# Reading an antibody interface on YoeB

The surface in question lies on YoeB, a putative mRNA interferase from Herbaspirillum. It spans a helix near the N-terminus, several strands and their neighboring loops, with nonpolar side chains set among charged ones. An antibody Fv covers it with a heavy chain (HC) and a light chain (LC).

Target sequence: MKLLMTPMAQEDFAFWRRQDGELARRIARLLRRLRDGDSLPAQQVSALPLRLQGLSSVRLNAEHRLVFERLRGRIVVHQCRFHY

Starting Fv: VH: EVQLQESGPSLVKPSQTLSLTCSVTGDSITSLLWSWIRKFPGNKLEYMGYIYSMGRKYYHPSLKSRISITRDTSKNQYYLQLNSVTTEDTATYYCARGEFEYWGQGTSVTVSS VL: DIVLTQSPATLSVTPGDSVSLSCRASQSVGEFLHWYQQKSHESPRLLIKYADDLDSGIPSRFSGSGSGTDFTLSINSVETEDFGMYFCQQQSPLVFTFGGGTKLEIK

Modelled complex:
Amino acid sequence: MKLLMTPMAQEDFAFWRRQDGELARRIARLLRRLRDGDSLPAQQVSALPLRLQGLSSVRLNAEHRLVFERLRGRIVVHQCRFHY
Amino acid sequence: EVQLQESGPSLVKPSQTLSLTCSVTGDSITSLLWSWIRKFPGNKLEYMGYIYSMGRKYYHPSLKSRISITRDTSKNQYYLQLNSVTTEDTATYYCARGEFEYWGQGTSVTVSS
Amino acid sequence: DIVLTQSPATLSVTPGDSVSLSCRASQSVGEFLHWYQQKSHESPRLLIKYADDLDSGIPSRFSGSGSGTDFTLSINSVETEDFGMYFCQQQSPLVFTFGGGTKLEIK
Repeated sequence: MKLLMTPMAQEDFAFWRRQDGELARRIARLLRRLRDGDSLPAQQVSALPLRLQGLSSVRLNAEHRLVFERLRGRIVVHQCRFHY
Repeated sequence: EVQLQESGPSLVKPSQTLSLTCSVTGDSITSLLWSWIRKFPGNKLEYMGYIYSMGRKYYHPSLKSRISITRDTSKNQYYLQLNSVTTEDTATYYCARGEFEYWGQGTSVTVSS
Repeated sequence: DIVLTQSPATLSVTPGDSVSLSCRASQSVGEFLHWYQQKSHESPRLLIKYADDLDSGIPSRFSGSGSGTDFTLSINSVETEDFGMYFCQQQSPLVFTFGGGTKLEIK
């Protein structure tokens, strides 16, 4: 499974690496699990509202989500900061 | 489905400010990237900039001194301002979402005396 | 800035021909290269994202290939509706740029 991070997702991750190393490490572990094709617990993954079709989110904490899209042979991470 | 619609003047005089509105239906502008792109005579496309979650912005370096992108989430609209225009700013202006899977129809702007 | 060079500038073909359009980047863009079609008086339409992933609703006669600096858009058996401009676009973290375009026209 190939993992791609959009420019915004890369900036979000860089922000966390500077501001909250613990959260950055949690995001890094999540990215590895997505890349390796590991299943995530269903209670941690939510479909976004219908108007954002095809996207999924993982709760990072109360304020922040990681938003991603599964494509054929690829995972695309769109953001990992802020909430929908 | 997601729809974007540009609106604003079709003619602007040199040295004035060009102001355009993108009205969005079918999606909230509080998520993903919401961009402005323009096409010059001769079919050259230029990415201008975006607004993102929490109002974060990016402007192409060549425009940074003259451009402003803002939004009004209560109206689900975002805006382009381009200051001190010249005839070289004559173009069709588009708004677009995300990785440009949704585009507005475009609005033609002429800068002329 | 990353420069995208598209070739040829114009390609004249007969419906039914198969064609390939080239996009070359001045620096590696990995797989962050997208292709758009724009017909006269229409907005651009996304065809291919991330070098080779066909967008939803795009006919299967379109395909993309490449990574790094050399990318190709292929159209198998051109149809009359396919004539128009084709642009590539790179998605660098700091600066997004478009190629100069290839005009696909009827011979």

Every structure and every change in binding here is computed, and none is confirmed by measurement. Binder residues carry HC or LC and are numbered sequentially along each chain; residues without a chain label belong to the target. Each mutant is built on the running best and compared with it.

## HC E to D at position 99

Is any binding penalty predicted from this mutation? None, and no bonus either. HC E99, in CDR-H3, only grazes T6 and H78, so shortening it may cost little. The mutant cannot be placed confidently on the target, which leaves that reading uncertain. The starting design remains the running best.

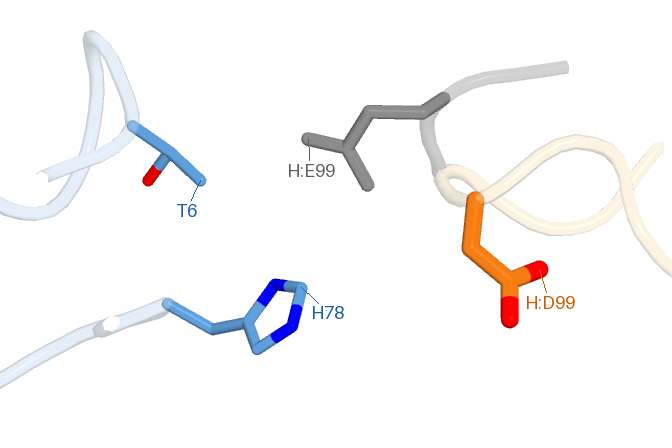
HC E to D at position 99 beside T6 and H78, with the old side chain gray, the new one orange and target residues blue. These views use one predicted model apiece and draw its polar contacts as dashes; the text counts only contacts that most of the models share.

## HC G to L at position 26, HC L to D at position 32, LC D to E at position 53

Will these mutations let the binder engage the target more strongly in the model? No, less strongly. Beforehand, HC G26 brushes R51, HC L32 rests on L55, and LC D53 lies against L71. The mutant has no reliable pose. Putting a charge against nonpolar L55 is a plausible cost, but the three effects cannot be separated. None is kept.

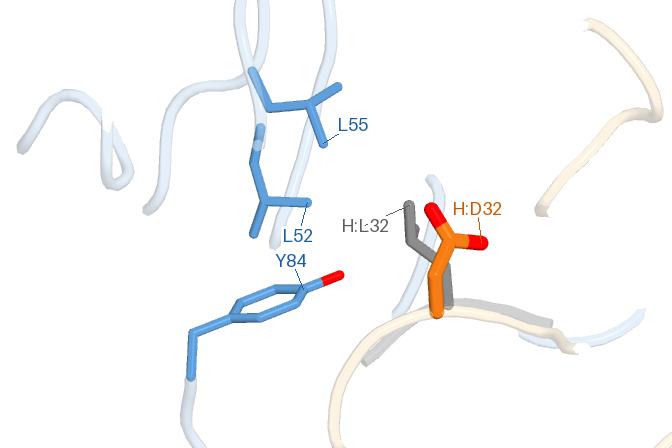
HC L to D at position 32, overlaid on the earlier pose, near L52, L55 and Y84.

## LC D to L at position 53

Is this mutation predicted to harm or help the complex? It helps. In CDR-L2, LC D53 holds a carboxylate against nonpolar L71. Leucine keeps that contact and also packs on R74, probably suiting both the leucine and the hydrocarbon stem of the arginine. Elsewhere, HC Y52 gains contact with F82. This mutant becomes the running best.

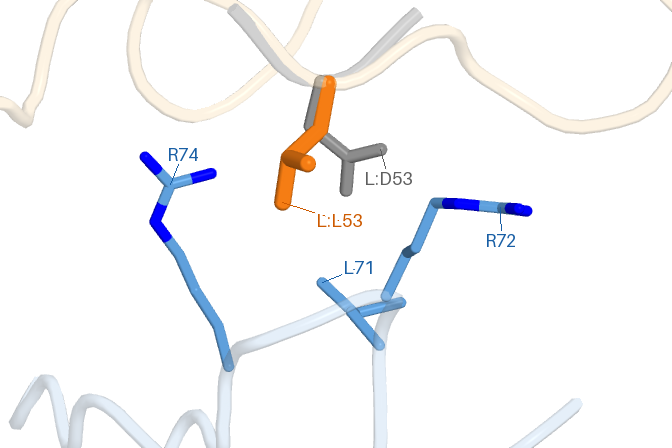
LC D to L at position 53 with L71, R72 and R74.

## HC R to K at position 56

After this mutation, does predicted binding go down? No, it stays level. HC R56, in CDR-H2, forms salt bridges with E11 and D12 and packs on F82, but sits near the like charge of R81. Lysine merely skims E11. Relief from repulsion may offset the lost contacts. Arginine stays.

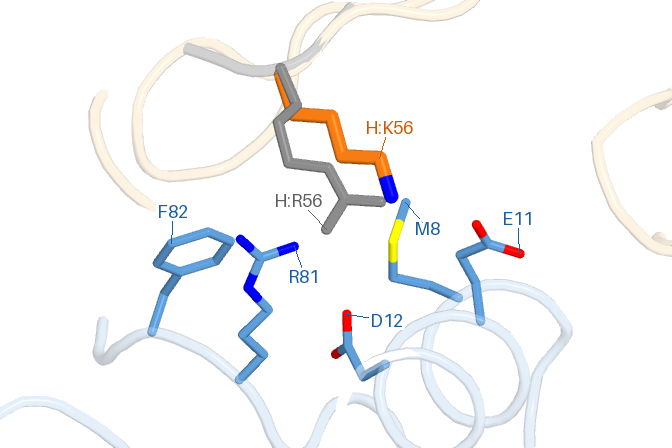
HC R to K at position 56 with M8, E11, D12, R81 and F82.

## HC M to L at position 54, HC R to K at position 97, LC L to Y at position 53

Does this trio carry a predicted binding penalty? None, nor any bonus. HC L54 keeps methionine's contact with F82 and adds H83, while HC K97 loses arginine's faint touch on L52. LC Y53 still packs on L71 and R74 and adds a hydrogen bond to the R72 backbone. However, HC Y52 leaves F82, and LC E31 loses its salt bridge to R74. Gains and losses may cancel, and the running best is unchanged.

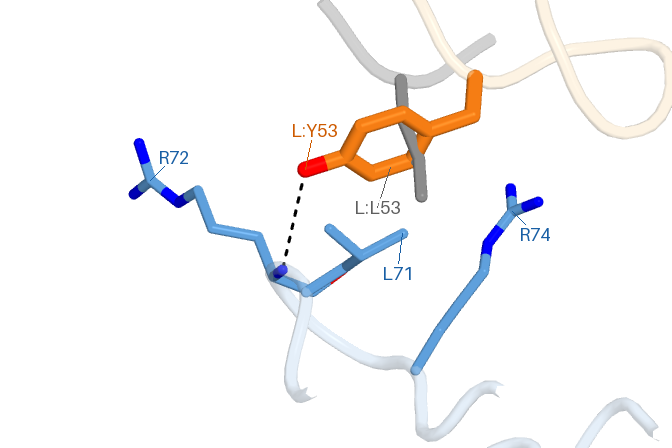
LC L to Y at position 53 with L71, R72 and R74.

## HC G to P at position 26, HC L to F at position 33, HC Y to N at position 102

Will the modelled binder engage more strongly with these changes? No, about as strongly. HC G26 and HC L33 only brush R51 and M8, respectively, whereas HC Y102 packs on Q53 and hydrogen-bonds to it. None of the replacements holds a steady contact, and HC Y52 loses F82. These interactions appear dispensable, but the mutations are not carried forward.

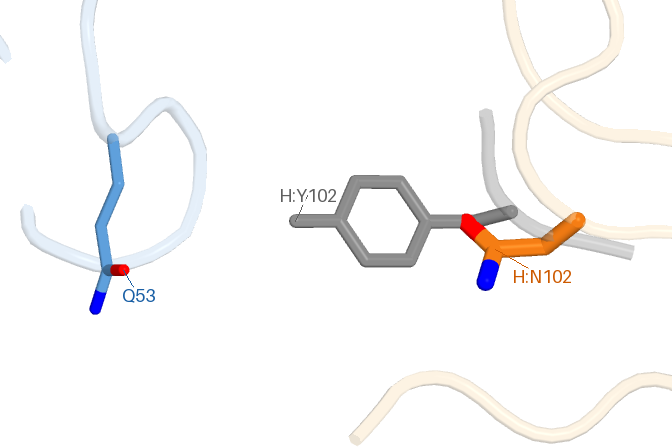
HC Y to N at position 102 beside Q53.

## HC R to Y at position 56, LC L to K at position 53, LC L to G at position 94

Is this combination harmful or helpful to the predicted complex? Harmful. No dependable pose emerges, so we can reason only from the old contacts. Tyrosine cannot form the salt bridges of HC R56 to E11 and D12. Lysine brings a positive charge to where LC L53 meets L71 and R74, and glycine removes a side chain that grazes E11. Any of these could contribute, and all are dropped.

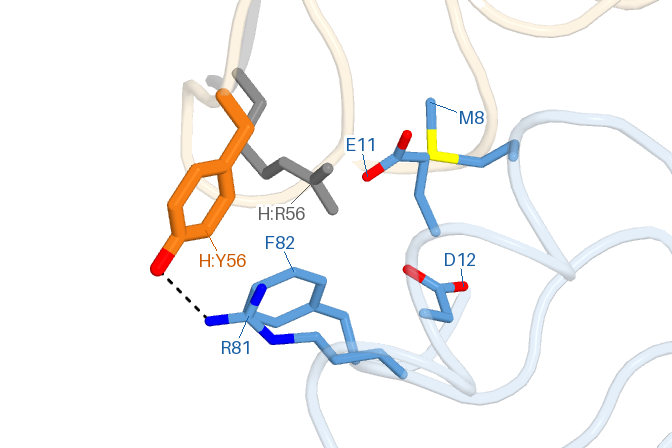
HC R to Y at position 56 with M8, E11, D12, R81 and F82.

## LC L to V at position 94

Does computed binding fall after this mutation? No, it holds level. LC L94, in CDR-L3, just reaches E11, and the shorter valine has no lasting target contact. So faint a touch probably contributes little. Leucine is retained.

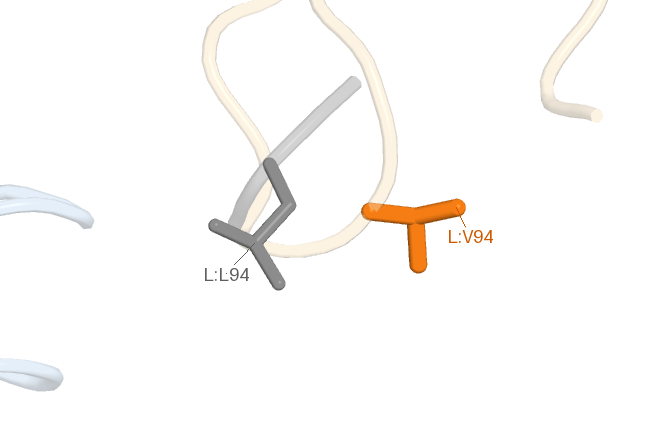
LC L to V at position 94, with the old binder overlaid on the new pose and no target residue close enough to draw.

## HC Y to T at position 102

Any predicted penalty from this mutation? None, and no gain either. Threonine gives up the tyrosine's packing and hydrogen bond with Q53, and HC Y52 again loses F82. As with asparagine here, the result suggests that this CDR-H3 contact carries little weight. The running best stands.

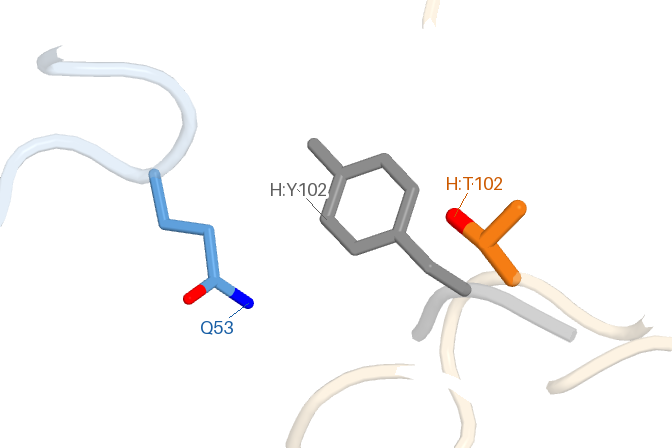
HC Y to T at position 102 beside Q53.

## HC M to F at position 54

Will this mutation strengthen the predicted engagement? No, it is about as strong. Phenylalanine packs on F82 just as methionine does, while HC Y52 loses its contact there. Pairing two aromatic rings apparently offers no net advantage, so methionine stays.

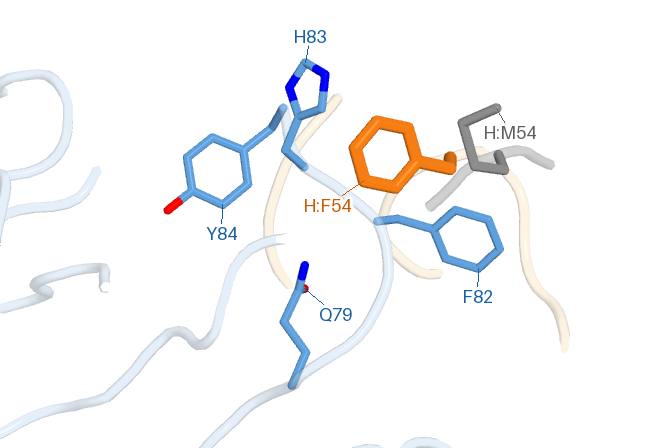
HC M to F at position 54 with Q79, F82, H83 and Y84.

## HC M to D at position 54, LC E to Q at position 31, LC Q to A at position 91

Do these mutations harm or help the modelled complex? They help. HC D54 still packs on F82. LC Q31, in CDR-L1, keeps contact with L4 but gives up glutamate's packing on K2 and its salt bridges to K2 and R74. LC A91 only grazes P7, where glutamine packs against it.

Around them, HC Y52 gains a hydrogen bond to the H78 backbone, HC S53 gains one to Q79, and HC R56 meets M8. HC Y50 loses M8, and HC Y52 loses F82. A better seating of CDR-H2 may explain the gain, though no single mutation can take the credit. All three enter the running best.

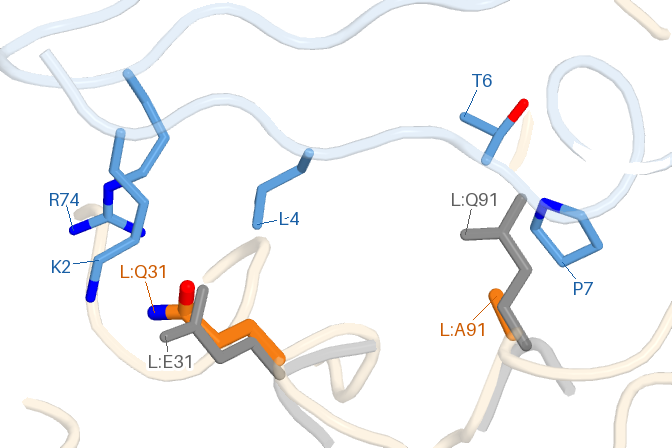
LC E to Q at position 31 and LC Q to A at position 91 with K2, L4, T6, P7 and R74.

## LC A to G at position 91

After this mutation, does predicted binding go down? Yes, and by a lot. Both residues scarcely reach P7, so the direct contact does not explain it. Elsewhere, HC L32 loses L55, HC Y52 loses its bond to the H78 backbone, and HC R56 loses M8. A new hydrogen bond from HC Y52 to D12 and packing of LC F32 on P7 do not appear to compensate. Glycine may loosen CDR-L3 and shift the whole fit. Alanine stays.

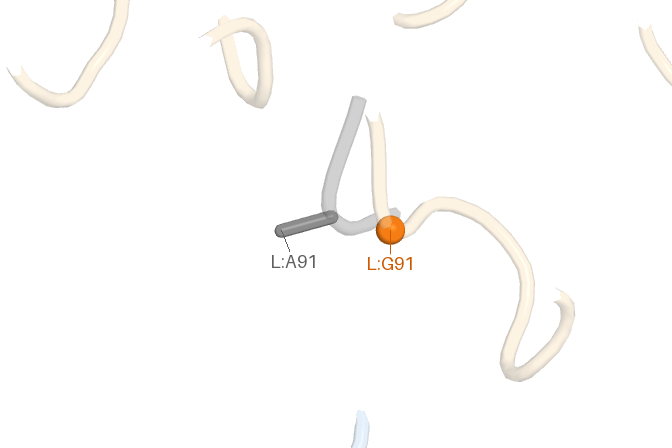
LC A to G at position 91, with no target residue close enough to draw.

## LC K to L at position 49

Is there a predicted binding penalty from this mutation? Yes, a large one. LC K49 is a framework residue that packs on L71, and in the starting design it also forms a salt bridge with E69. The mutant's pose is unresolved. Perhaps this spot needs lysine's long, flexible chain or its charge near E69, and branched leucine supplies neither. Lysine is kept.

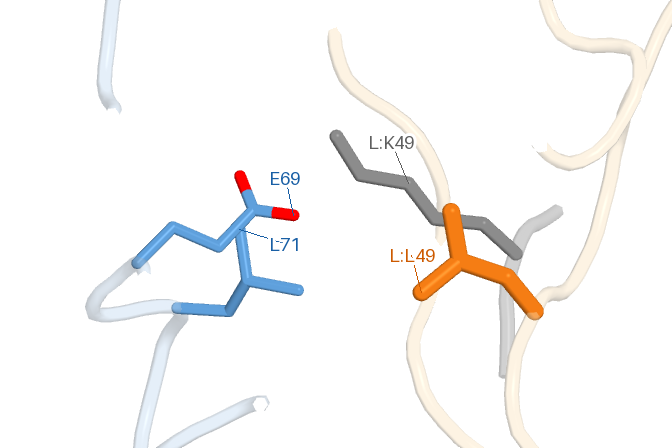
LC K to L at position 49 with E69 and L71.

## HC S to L at position 53

Will this mutation let the binder engage more strongly in the model? Yes, more strongly. HC S53, in CDR-H2, hydrogen-bonds to Q79 and packs on Y84. Leucine forfeits the hydrogen bond but touches both Y84 and L50, and HC R56 is no longer close to R81. Broader nonpolar contact, perhaps with less repulsion, seems to outweigh the lost bond. This is the new running best.

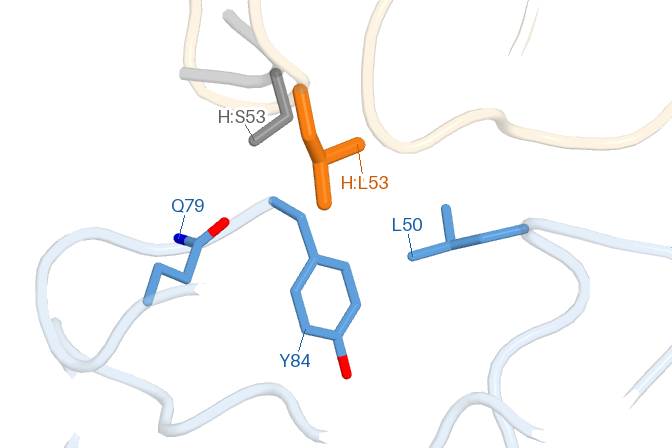
HC S to L at position 53 with L50, Q79 and Y84.

## LC F to Y at position 96

Is this mutation expected to be harmful or helpful? Neither; it is roughly neutral. Neither ring makes steady contact with the target from this CDR-L3 position, so the added hydroxyl presumably finds no partner there. Phenylalanine remains.

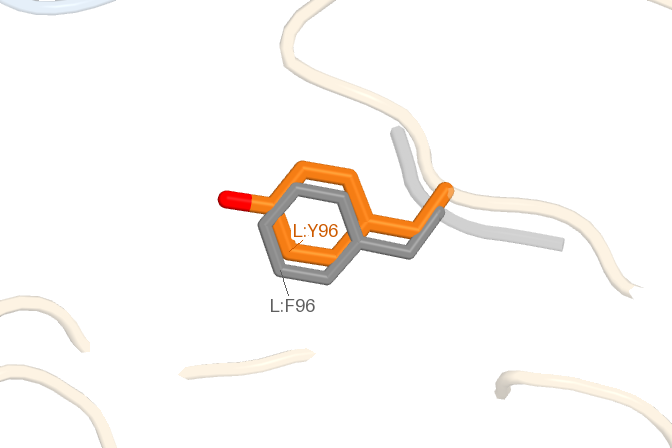
LC F to Y at position 96, with no target residue close enough to draw.

## HC E to Q at position 101

Does modelled binding drop after this mutation? No, it stays level. This CDR-H3 position has no consistent target contact before or after, which may be why removing its charge matters so little. Glutamate is retained.

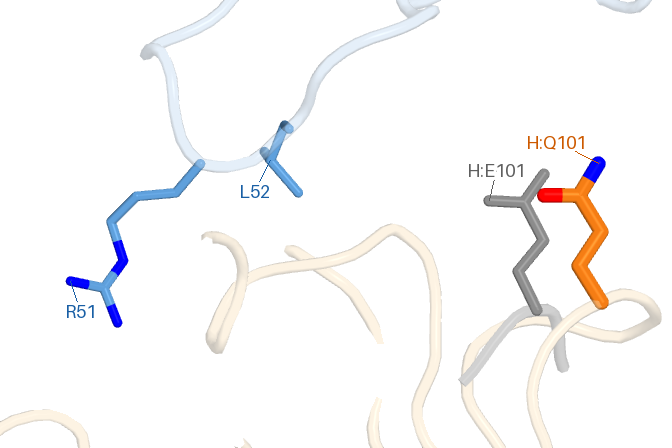
HC E to Q at position 101 with R51 and L52.

## LC P to S at position 93

Any predicted binding penalty from this mutation? None; it brings a bonus. Proline and serine both only brush P7, so the contacts leave the gain unexplained. Releasing proline's backbone constraint might let CDR-L3 settle more comfortably. The mutation joins the running best.

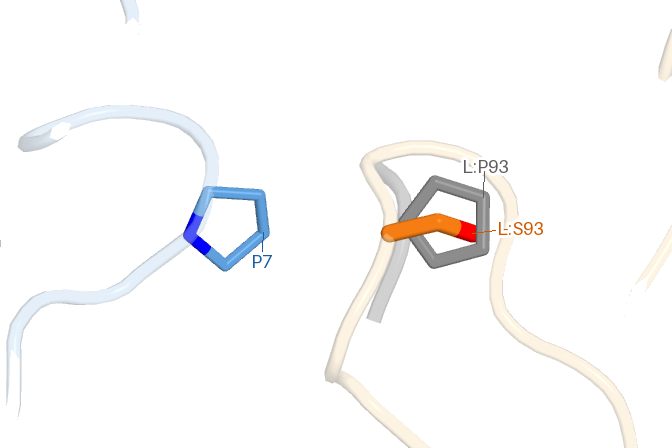
LC P to S at position 93 beside P7.

## The resulting design

That mutant is the overall best, predicted to bind far better than the start and with a confidently modelled interface. It carries HC L53 and D54, together with LC Q31, L53, A91 and S93.

Final Fv: VH: EVQLQESGPSLVKPSQTLSLTCSVTGDSITSLLWSWIRKFPGNKLEYMGYIYLDGRKYYHPSLKSRISITRDTSKNQYYLQLNSVTTEDTATYYCARGEFEYWGQGTSVTVSS VL: DIVLTQSPATLSVTPGDSVSLSCRASQSVGQFLHWYQQKSHESPRLLIKYADLLDSGIPSRFSGSGSGTDFTLSINSVETEDFGMYFCQQASSLVFTFGGGTKLEIK

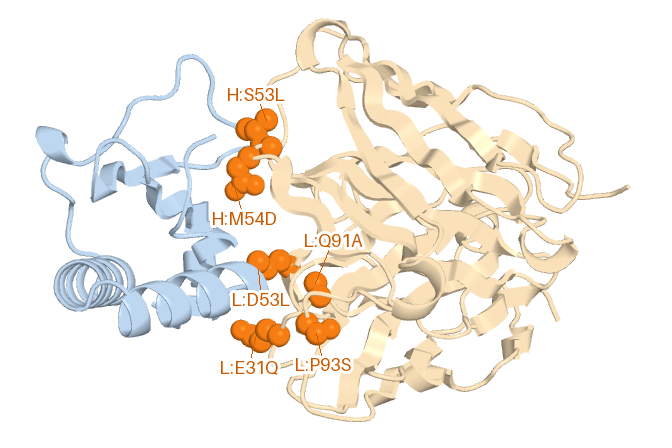
The whole final complex, with the target pale blue, the binder pale orange and side chains that differ from the start as orange spheres.

## What does this target want from a binder?

The predictions favor nonpolar side chains at two spots. Leucine at LC 53 covers L71 and R74, and leucine at HC 53 meets L52 and Y84 in the final model. Further packing comes from HC L32 on L55 and H78, HC Y52 and HC Y58 on M8, LC F32 on L4, M5 and T6, LC Y50 on L71 and V76, and LC L94 on P7, M8 and E11.

Polar contacts complete the modelled interface. HC R56 pairs with D12 and LC D52 with R74, while HC D54 hydrogen-bonds to Q79 and LC Q31 to K2. Not every salt bridge seems necessary, since lysine at HC 56 is tolerated without one. The changes tried at HC 101, HC 102 and LC 96 make little predicted difference.

Near P7, the predictions favor a small side chain at LC 91 and serine over proline at LC 93. They weigh most heavily against glycine at LC 91 and against replacing the framework lysine at LC 49 with leucine. More tentatively, because the evidence comes partly from combined mutations, they disfavor charged residues at LC 53 and HC 32, where the target presents leucines.